An aspartate, set beside a glutamate in a surface loop, marked this site on a ketosteroid isomerase-like protein from Alphaproteobacteria. A nearby loop offered a lysine, an arginine and two prolines.

The target sequence: MESAEKIARDYLAAVEARDLPRAKAFLAEDMVMLFPGGKRPPSLEQLVTNSKGRYQRIGKTIEGVDLCPAGDATIAYCYGTLHGVWPDGEAFDGIRFIDRFEIRDGKIQSQWVWNDSGEHRLARGGRN

The starting binder, a 119-residue nanobody: EVQLVESGGGLVQPGGSLRLSCAASGRTSSTSNMGWFRQAPGQEREFVALIRLKSGRTDYSDSAKGRFTISRDNAKNTVYLQMNSLKPEDTGVYFCAAFNFVSPGYDYWGQGTQVTVSS

Structure prediction before any mutation:
């Protein structure tokens, strides 16, 4: 069984690479996501589609992962910064994020996402 | 293919209650989650509540927590939303959804049922 930290990191890497079959292998069948703004994308494909409207490219620099026991699950808090390119071609870095993963039996049961993207977009006058 | 039919909407005074129902039919084994979303005029559709069909685990939006309860009857392929302590800001069209985050392609939506909370 892979560690919760490795599962979280490998899932995020697969999503960043847009390797959706590999990303889905880490997910429980009934996995759910809470995205910033209270959004609940219905599929991993829709998450990726929505991301194309927000960023030309997006990557994560993971600075750390904290693990917390939660009964028969492990909660993994991955934190760091986002970097990439806005749709207009301007590069960015330093958007802070936290992804919270609930992991049980080697599968991600849920993911909650927080980030500072909204603050960075406001600083750009709402430009994409 | 999954078909969803909502019922139970209506007009209610602030502080009142309504119970919404969503009956699912067709190839329901292709979905892992069912839930409720709502849309007020001029707003984006927003999440209200979901239930994982196998485990019964539930999730709620912040605005629904403590006031709304989602539940299921697997024998009837039906999901319910009990809405208590209703406020005018709960007004909108409530849509049932059925989906599987992991499987390619398909989320299913009902036609919606109107909920109006006004004095």
């Amino acid at each position: 069984m892979e560690s919760a930290e490795k599962i979280a990191r490998d899932y995020l890497a697969a999503v960043e690479a847009r390797d959706l079959p590999r990303a889905k292998a880490f997910l429980a069948e009934d996995m759910v996501m809470l995205f910033p703004g209270g959004k609940r994308p219905p599929s991993l494909e829709q998450l990726v589609t929505n991301s194309k409207g927000r960023y030309q490219r997006i990557g994560k620099t993971i600075e750390g992962v904290d693990l917390c026991p939660a009964g028969d699950a492990t909660i993994a808090y991955c934190y760091g910064t986002l970097h990439g390119v806005w749709p207009d071609g301007e590069a960015f870095d330093g958007i802070r994020f936290i992804d919270r993963f609930e992991i049980r039996d080697g599968k991600i049961q849920s993911q909650w996402v927080w980030n500072d993207s909204g603050e960075h977009r406001l600083a750009r006058g709402g430009r994409n | 293919e999954v078909q969803l039919v909502e019922s139970g909407g209506g007009l209610v005074q602030p502080g009142g209650s309504l119970r919404l129902s969503c009956a699912a039919s067709g190839r329901t084994s292709s979905t892992s989650n069912m839930g409720w979303f709502r849309q007020a005029p001029g707003q984006e559709r927003e999440f209200v509540a979901l239930i994982r069909l196998k485990s019964g685990r539930t999730d709620y939006s912040d605005s629904a927590k403590g006031r709304f309860t989602i539940s299921r009857d697997n024998a009837k392929n039906t999901v319910y939303l009990q809405m208590n302590s209703l406020k005018p800001e709960d007004t909108g069209v409530y849509f049932c959804a059925a989906f599987n985050f992991v499987s390619p392609g398909y989320d299913y939506w009902g036609q919606g049922t109107q909920v109006t909370v006004s004095s």

Residues are numbered sequentially along each chain, without an antibody numbering scheme. The binder's three variable loops, CDR1 to CDR3, gathered around the target's acidic pair, E29 and D30, while its framework met target K39 and R40. Each variant was compared with the parent sequence, meaning the best design up to that point. All structures and effects came from computation, and none was measured in an experiment.

The first variant carried F101->Q in CDR3, where the phenylalanine had rested against target L27, M31, M33 and the stretch from P41 to L44. Applied to this binder, the substitution yielded a tighter predicted binder of the target. Q101 touched L27, E29 and M31, formed a backbone-to-backbone hydrogen bond with E29, and hydrogen-bonded to the backbone of M31 and P42. A patch lined with hydrophobic side chains can still expose polar backbone groups, and satisfying these probably outweighed the loss of the ring. This variant became the parent sequence.

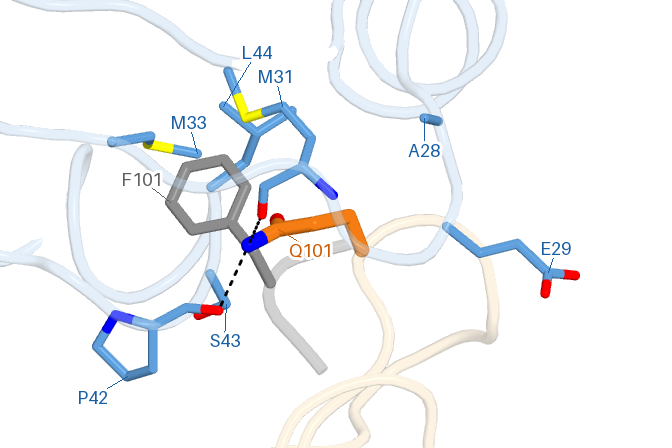
F101->Q among target E29, M31, M33 and P42, with the old side chain in gray, the new one in orange and target residues in blue. The close-ups each come from a single predicted structure, whose polar contacts are dashed; the text follows the consensus of the predictions, so the two can differ.

Next door, V102->G removed a CDR3 side chain that lay against target E29. The substitution weakened predicted binding. G102 made a backbone hydrogen bond to target K24, but this apparently did not repay the lost packing or the extra flexibility that glycine gives a loop. The valine stayed.

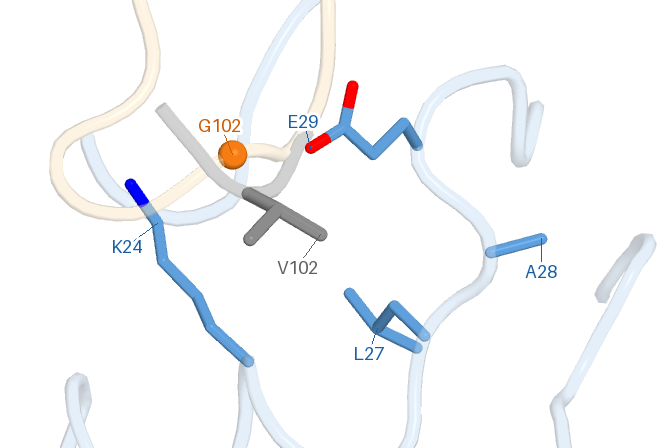
V102->G near target K24, L27 and E29.

The next variant combined R57->I in CDR2 with F99->W in CDR3. R57 had formed a salt bridge with target E102 while sitting close to the like-charged R104, and F99 had leaned on target P42. After these substitutions, the binder was expected to bind tighter. I57 made no lasting contact, and W99 remained on P42. A larger ring may have covered the proline better, or removing the arginine may have eased repulsion, but the two effects could not be separated. Both substitutions were carried forward.

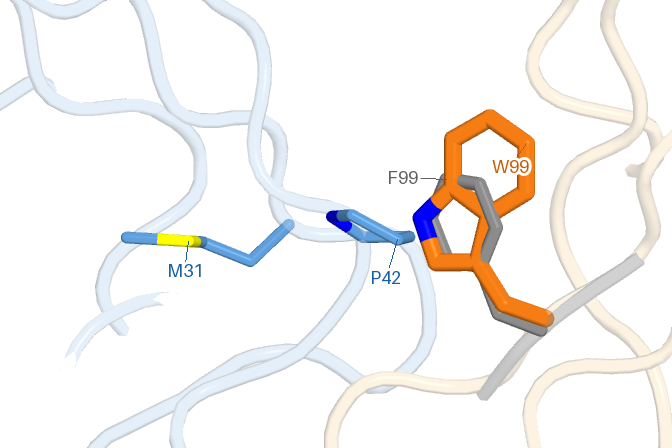
F99->W beside target M31 and P42.

S32->R in CDR1 was then paired with R52->Y in CDR2. The serine had touched target E29 and D30, while the arginine had formed a salt bridge with D30, lain against V32 and hydrogen-bonded to D30 and Q109. The predicted effect on binding was a large impairment. The variant could not be placed reliably on the target, so its contacts were unknown. Losing the arginine's polar network was a plausible cause, and the pair was dropped.

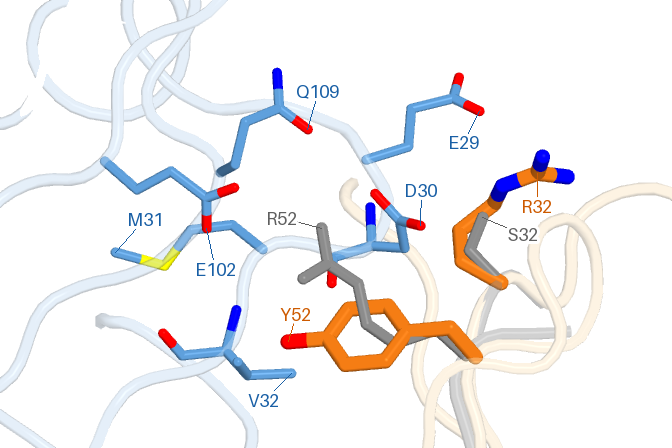
S32->R and R52->Y, overlaid on the parent's pose, near target E29, D30, V32 and Q109.

Another variant joined R52->Y to N100->R, replacing the same arginine along with a CDR3 asparagine that touched target E29. When these were introduced into the parent sequence, computed binding declined sharply. Again no dependable arrangement of the complex emerged. Suspicion fell on the tyrosine common to both variants, although it was never tested alone. Neither substitution was kept.

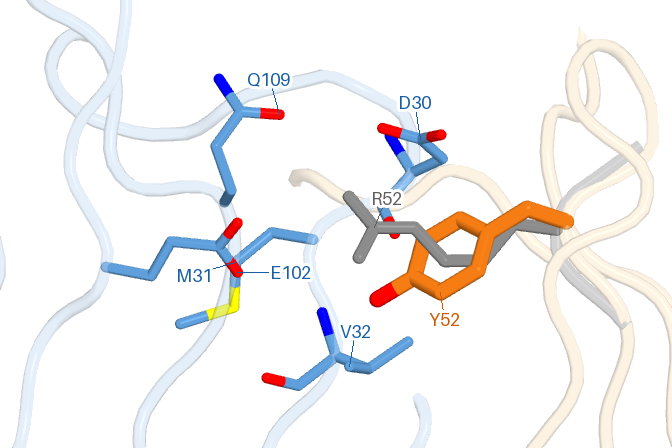
R52->Y, overlaid on the parent's pose, beside target D30, V32 and Q109.

S32->R came next with S103->E in CDR3. Binder S32 had rested on target E29 and D30, whereas S103 had only grazed K24. Together they yielded a binder predicted to hold the target more tightly. R32 kept the serine's contacts and added a salt bridge to E29, while E103 found no steady partner. Charge pairing with the acidic loop was the most visible explanation, though the credit could not be assigned to either substitution. Both entered the parent sequence.

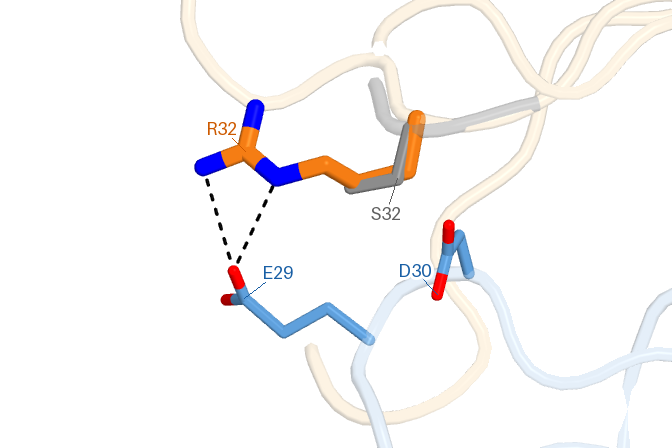
S32->R beside target E29 and D30.

N33->M changed a CDR1 asparagine that sat against target D30 and hydrogen-bonded to its backbone. The substitution greatly weakened modelled binding, and the binder's position became uncertain. Methionine is longer and lacks the amide, so it probably could not reproduce this close polar fit. N33 was retained.

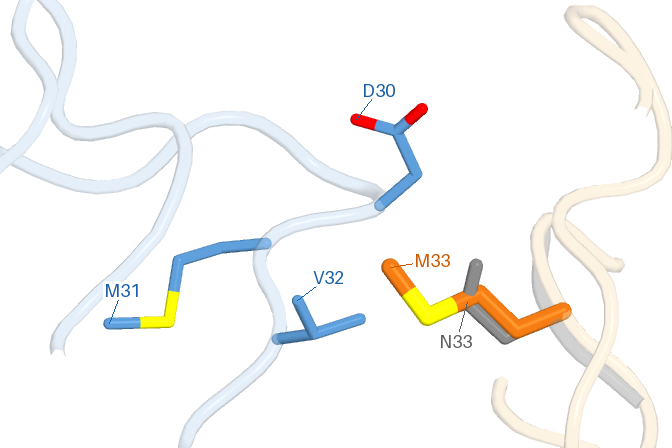
N33->M, overlaid on the parent's pose, near target D30, M31 and V32.

In CDR2, L50->Y replaced a leucine nestled against target V32 and R40. After the substitution, the binder was expected to bind more loosely. Y50 hydrogen-bonded to the R40 backbone and lay along R40, P41 and P42, but it left V32, and the salt bridge from binder E44 to target K39 disappeared. The bulkier ring seemed to win its contacts by disturbing others, and the leucine stayed.

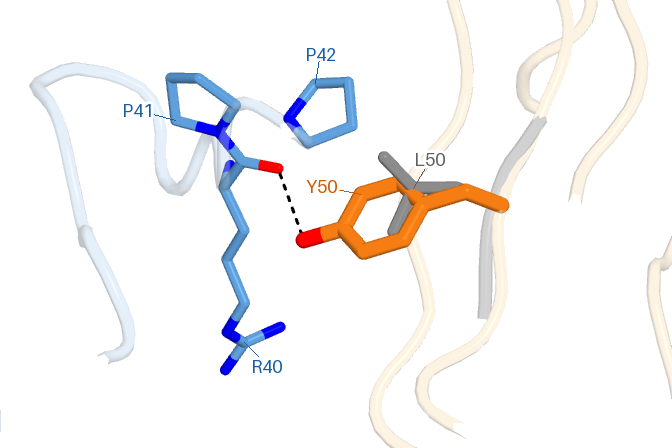
L50->Y near target R40, P41 and P42, with the parent overlaid on the variant's pose.

The same leucine was changed by L50->I, together with P104->S at a CDR3 proline that just brushed target K24. The computed verdict was a probable impairment. I50 scarcely reached V32 and no longer met R40, while S104 only skimmed target K24 and E45. Isoleucine branches closer to the backbone than leucine, so, as with tyrosine, shape may have been the problem. Losing the proline's rigidity could also have contributed. The parent sequence stood.

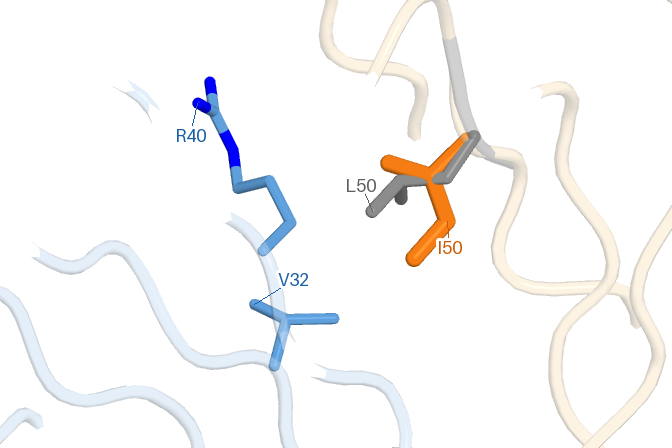
L50->I beside target V32 and R40.

R52->P and P104->N followed. In this parent, R52 lay against target V32 and hydrogen-bonded to the Q109 backbone, and P104 lightly touched K24. When the pair was introduced, predicted binding fell steeply. P52 touched only D30, and N104 stayed at the margin near K24 and E45. New hydrogen bonds formed elsewhere, but binder N33 lost its bond to target D30, Q101 its bond to M31, and E44 its salt bridge to K39. Proline cannot donate a hydrogen bond and may have reshaped CDR2, although its effect was not isolated. Both substitutions were discarded.

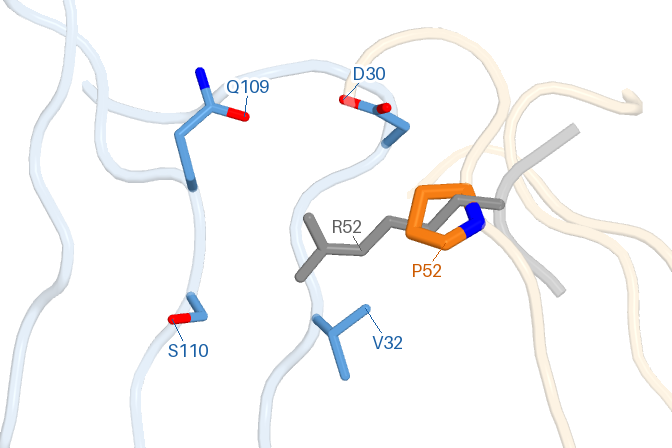
R52->P near target D30, V32 and Q109.

N33->F put an aromatic ring in place of the asparagine that bonded to the backbone of target D30. It yielded a far looser binder in the prediction. F33 spread over target D30, M31 and V32 without that hydrogen bond, and binder L50 lost touch with V32. As with methionine, hydrophobic bulk appeared to be a poor exchange for a well-placed amide, and the variant was set aside.

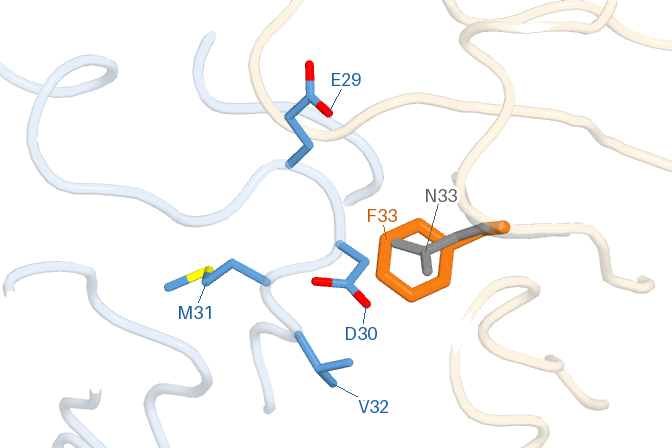
N33->F against target D30, M31 and V32.

Within CDR3, E103->Y was combined with D107->Q. The glutamate had no regular partner, and the aspartate only grazed target P42 and S43. The substitutions had no appreciable effect on predicted binding. Y103 reached target E29 and Q107 settled on P42, but among other shifts, binder Q101 lost its hydrogen bond to M31. Gains and losses may have cancelled, and the parent sequence was unchanged.

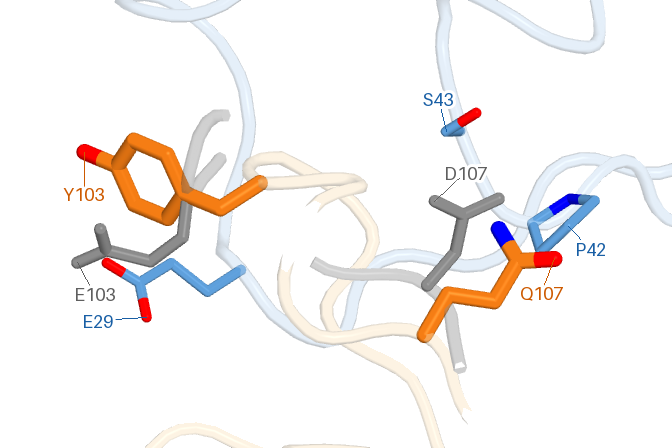
E103->Y and D107->Q near target E29, P42 and S43.

R32->F and D107->G replaced the arginine paired with target E29 and the aspartate at the edge of P42 and S43. Afterwards, the binder was expected to bind about as before. Neither new residue kept a steady contact, but binder T31 now touched E29, and W99 hydrogen-bonded to the P42 backbone. Such adjustments may have compensated, which suggested that the E29 salt bridge was dispensable. The variant was not adopted.

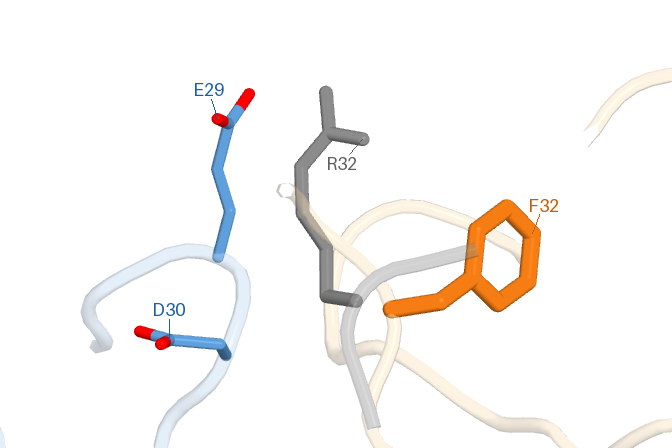
R32->F beside target E29 and D30.

R32->I was tried with N100->Y. Both old residues had touched target E29, and the arginine had also touched D30. The predicted result was a severe impairment. I32 still met both acidic residues, without a salt bridge, and Y100 hardly reached E29. Since the previous variant had tolerated losing that bridge, the tyrosine or the combination may have been responsible, but the contacts did not explain so large a drop. Neither substitution was kept.

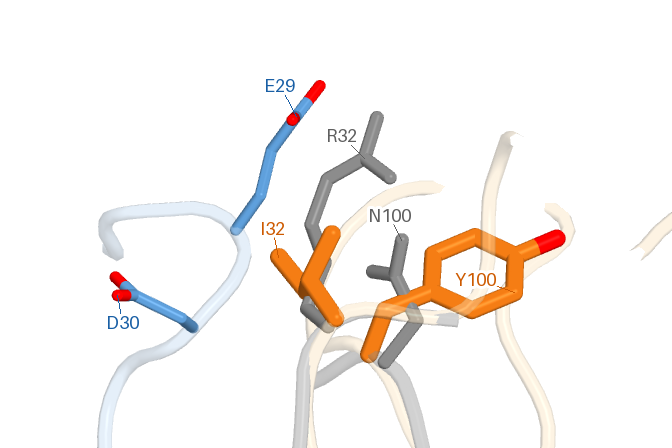
R32->I and N100->Y near target E29 and D30.

N33->D and W99->F altered the asparagine bonded to target D30 and the tryptophan resting on P42. When they were introduced into the parent sequence, computed binding declined heavily, and no trustworthy placement was found. Aspartate has nearly the shape of asparagine, but it lacks the side-chain hydrogen-bond donor and would bring negative charge to an acidic loop. That made it the likelier cause, since earlier designs had accommodated F99, though the smaller ring may have added to the loss. The pair was rejected.

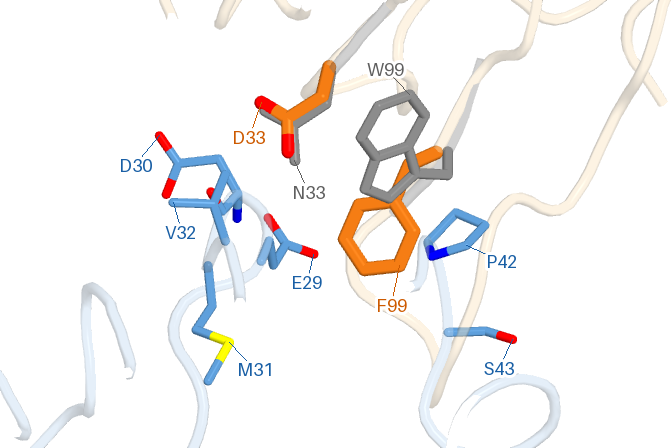
N33->D and W99->F, overlaid on the parent's pose, near target E29, D30 and P42.

The best design overall carried S32->R, R57->I, F99->W, F101->Q and S103->E. It was predicted to bind far better than the starting nanobody, and its interface was modelled with confidence.

Its sequence: EVQLVESGGGLVQPGGSLRLSCAASGRTSSTRNMGWFRQAPGQEREFVALIRLKSGITDYSDSAKGRFTISRDNAKNTVYLQMNSLKPEDTGVYFCAAWNQVEPGYDYWGQGTQVTVSS

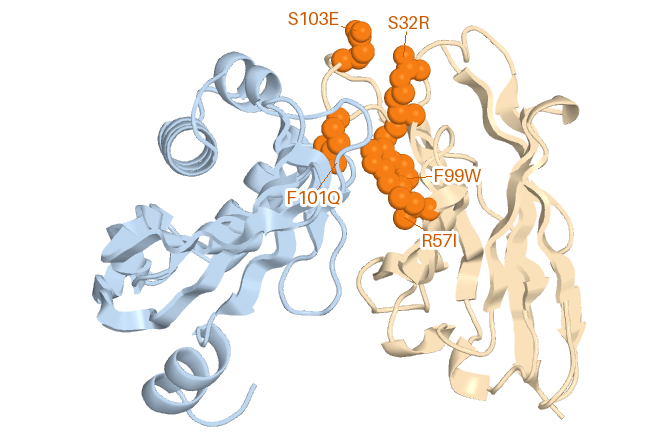
The whole final complex, with the target in pale blue, the binder in pale orange and the side chains that differ from the start as orange spheres.

Against this target, the predictions favored a binder that hydrogen-bonded to exposed backbone. Glutamine at binder position 101 served target E29, M31 and P41, asparagine at 33 served D30, and arginine at 52 reached Q109. Around these, they favored well-fitted packing: leucine at 50 against target V32 and R40, valine at 102 against L27 and E29, and an aromatic ring at 99, tryptophan in the best design, on P42. Binder N100 also lay against E29, and both variants that enlarged it, each alongside another substitution, fared much worse.

Opposite charges completed the interface, with binder E44 and D59 facing target K39 and R40, and binder R32 facing E29, although that last pairing seemed replaceable. Binder positions 103 and 107 appeared tolerant. The predictions argued against hydrophobic or acidic residues at 33, tyrosine or proline at 52, a reshaped side chain at 50 and glycine at 102. Extra contact from a bulky side chain was no guarantee of better predicted binding, particularly where it displaced a hydrogen bond to the target's backbone.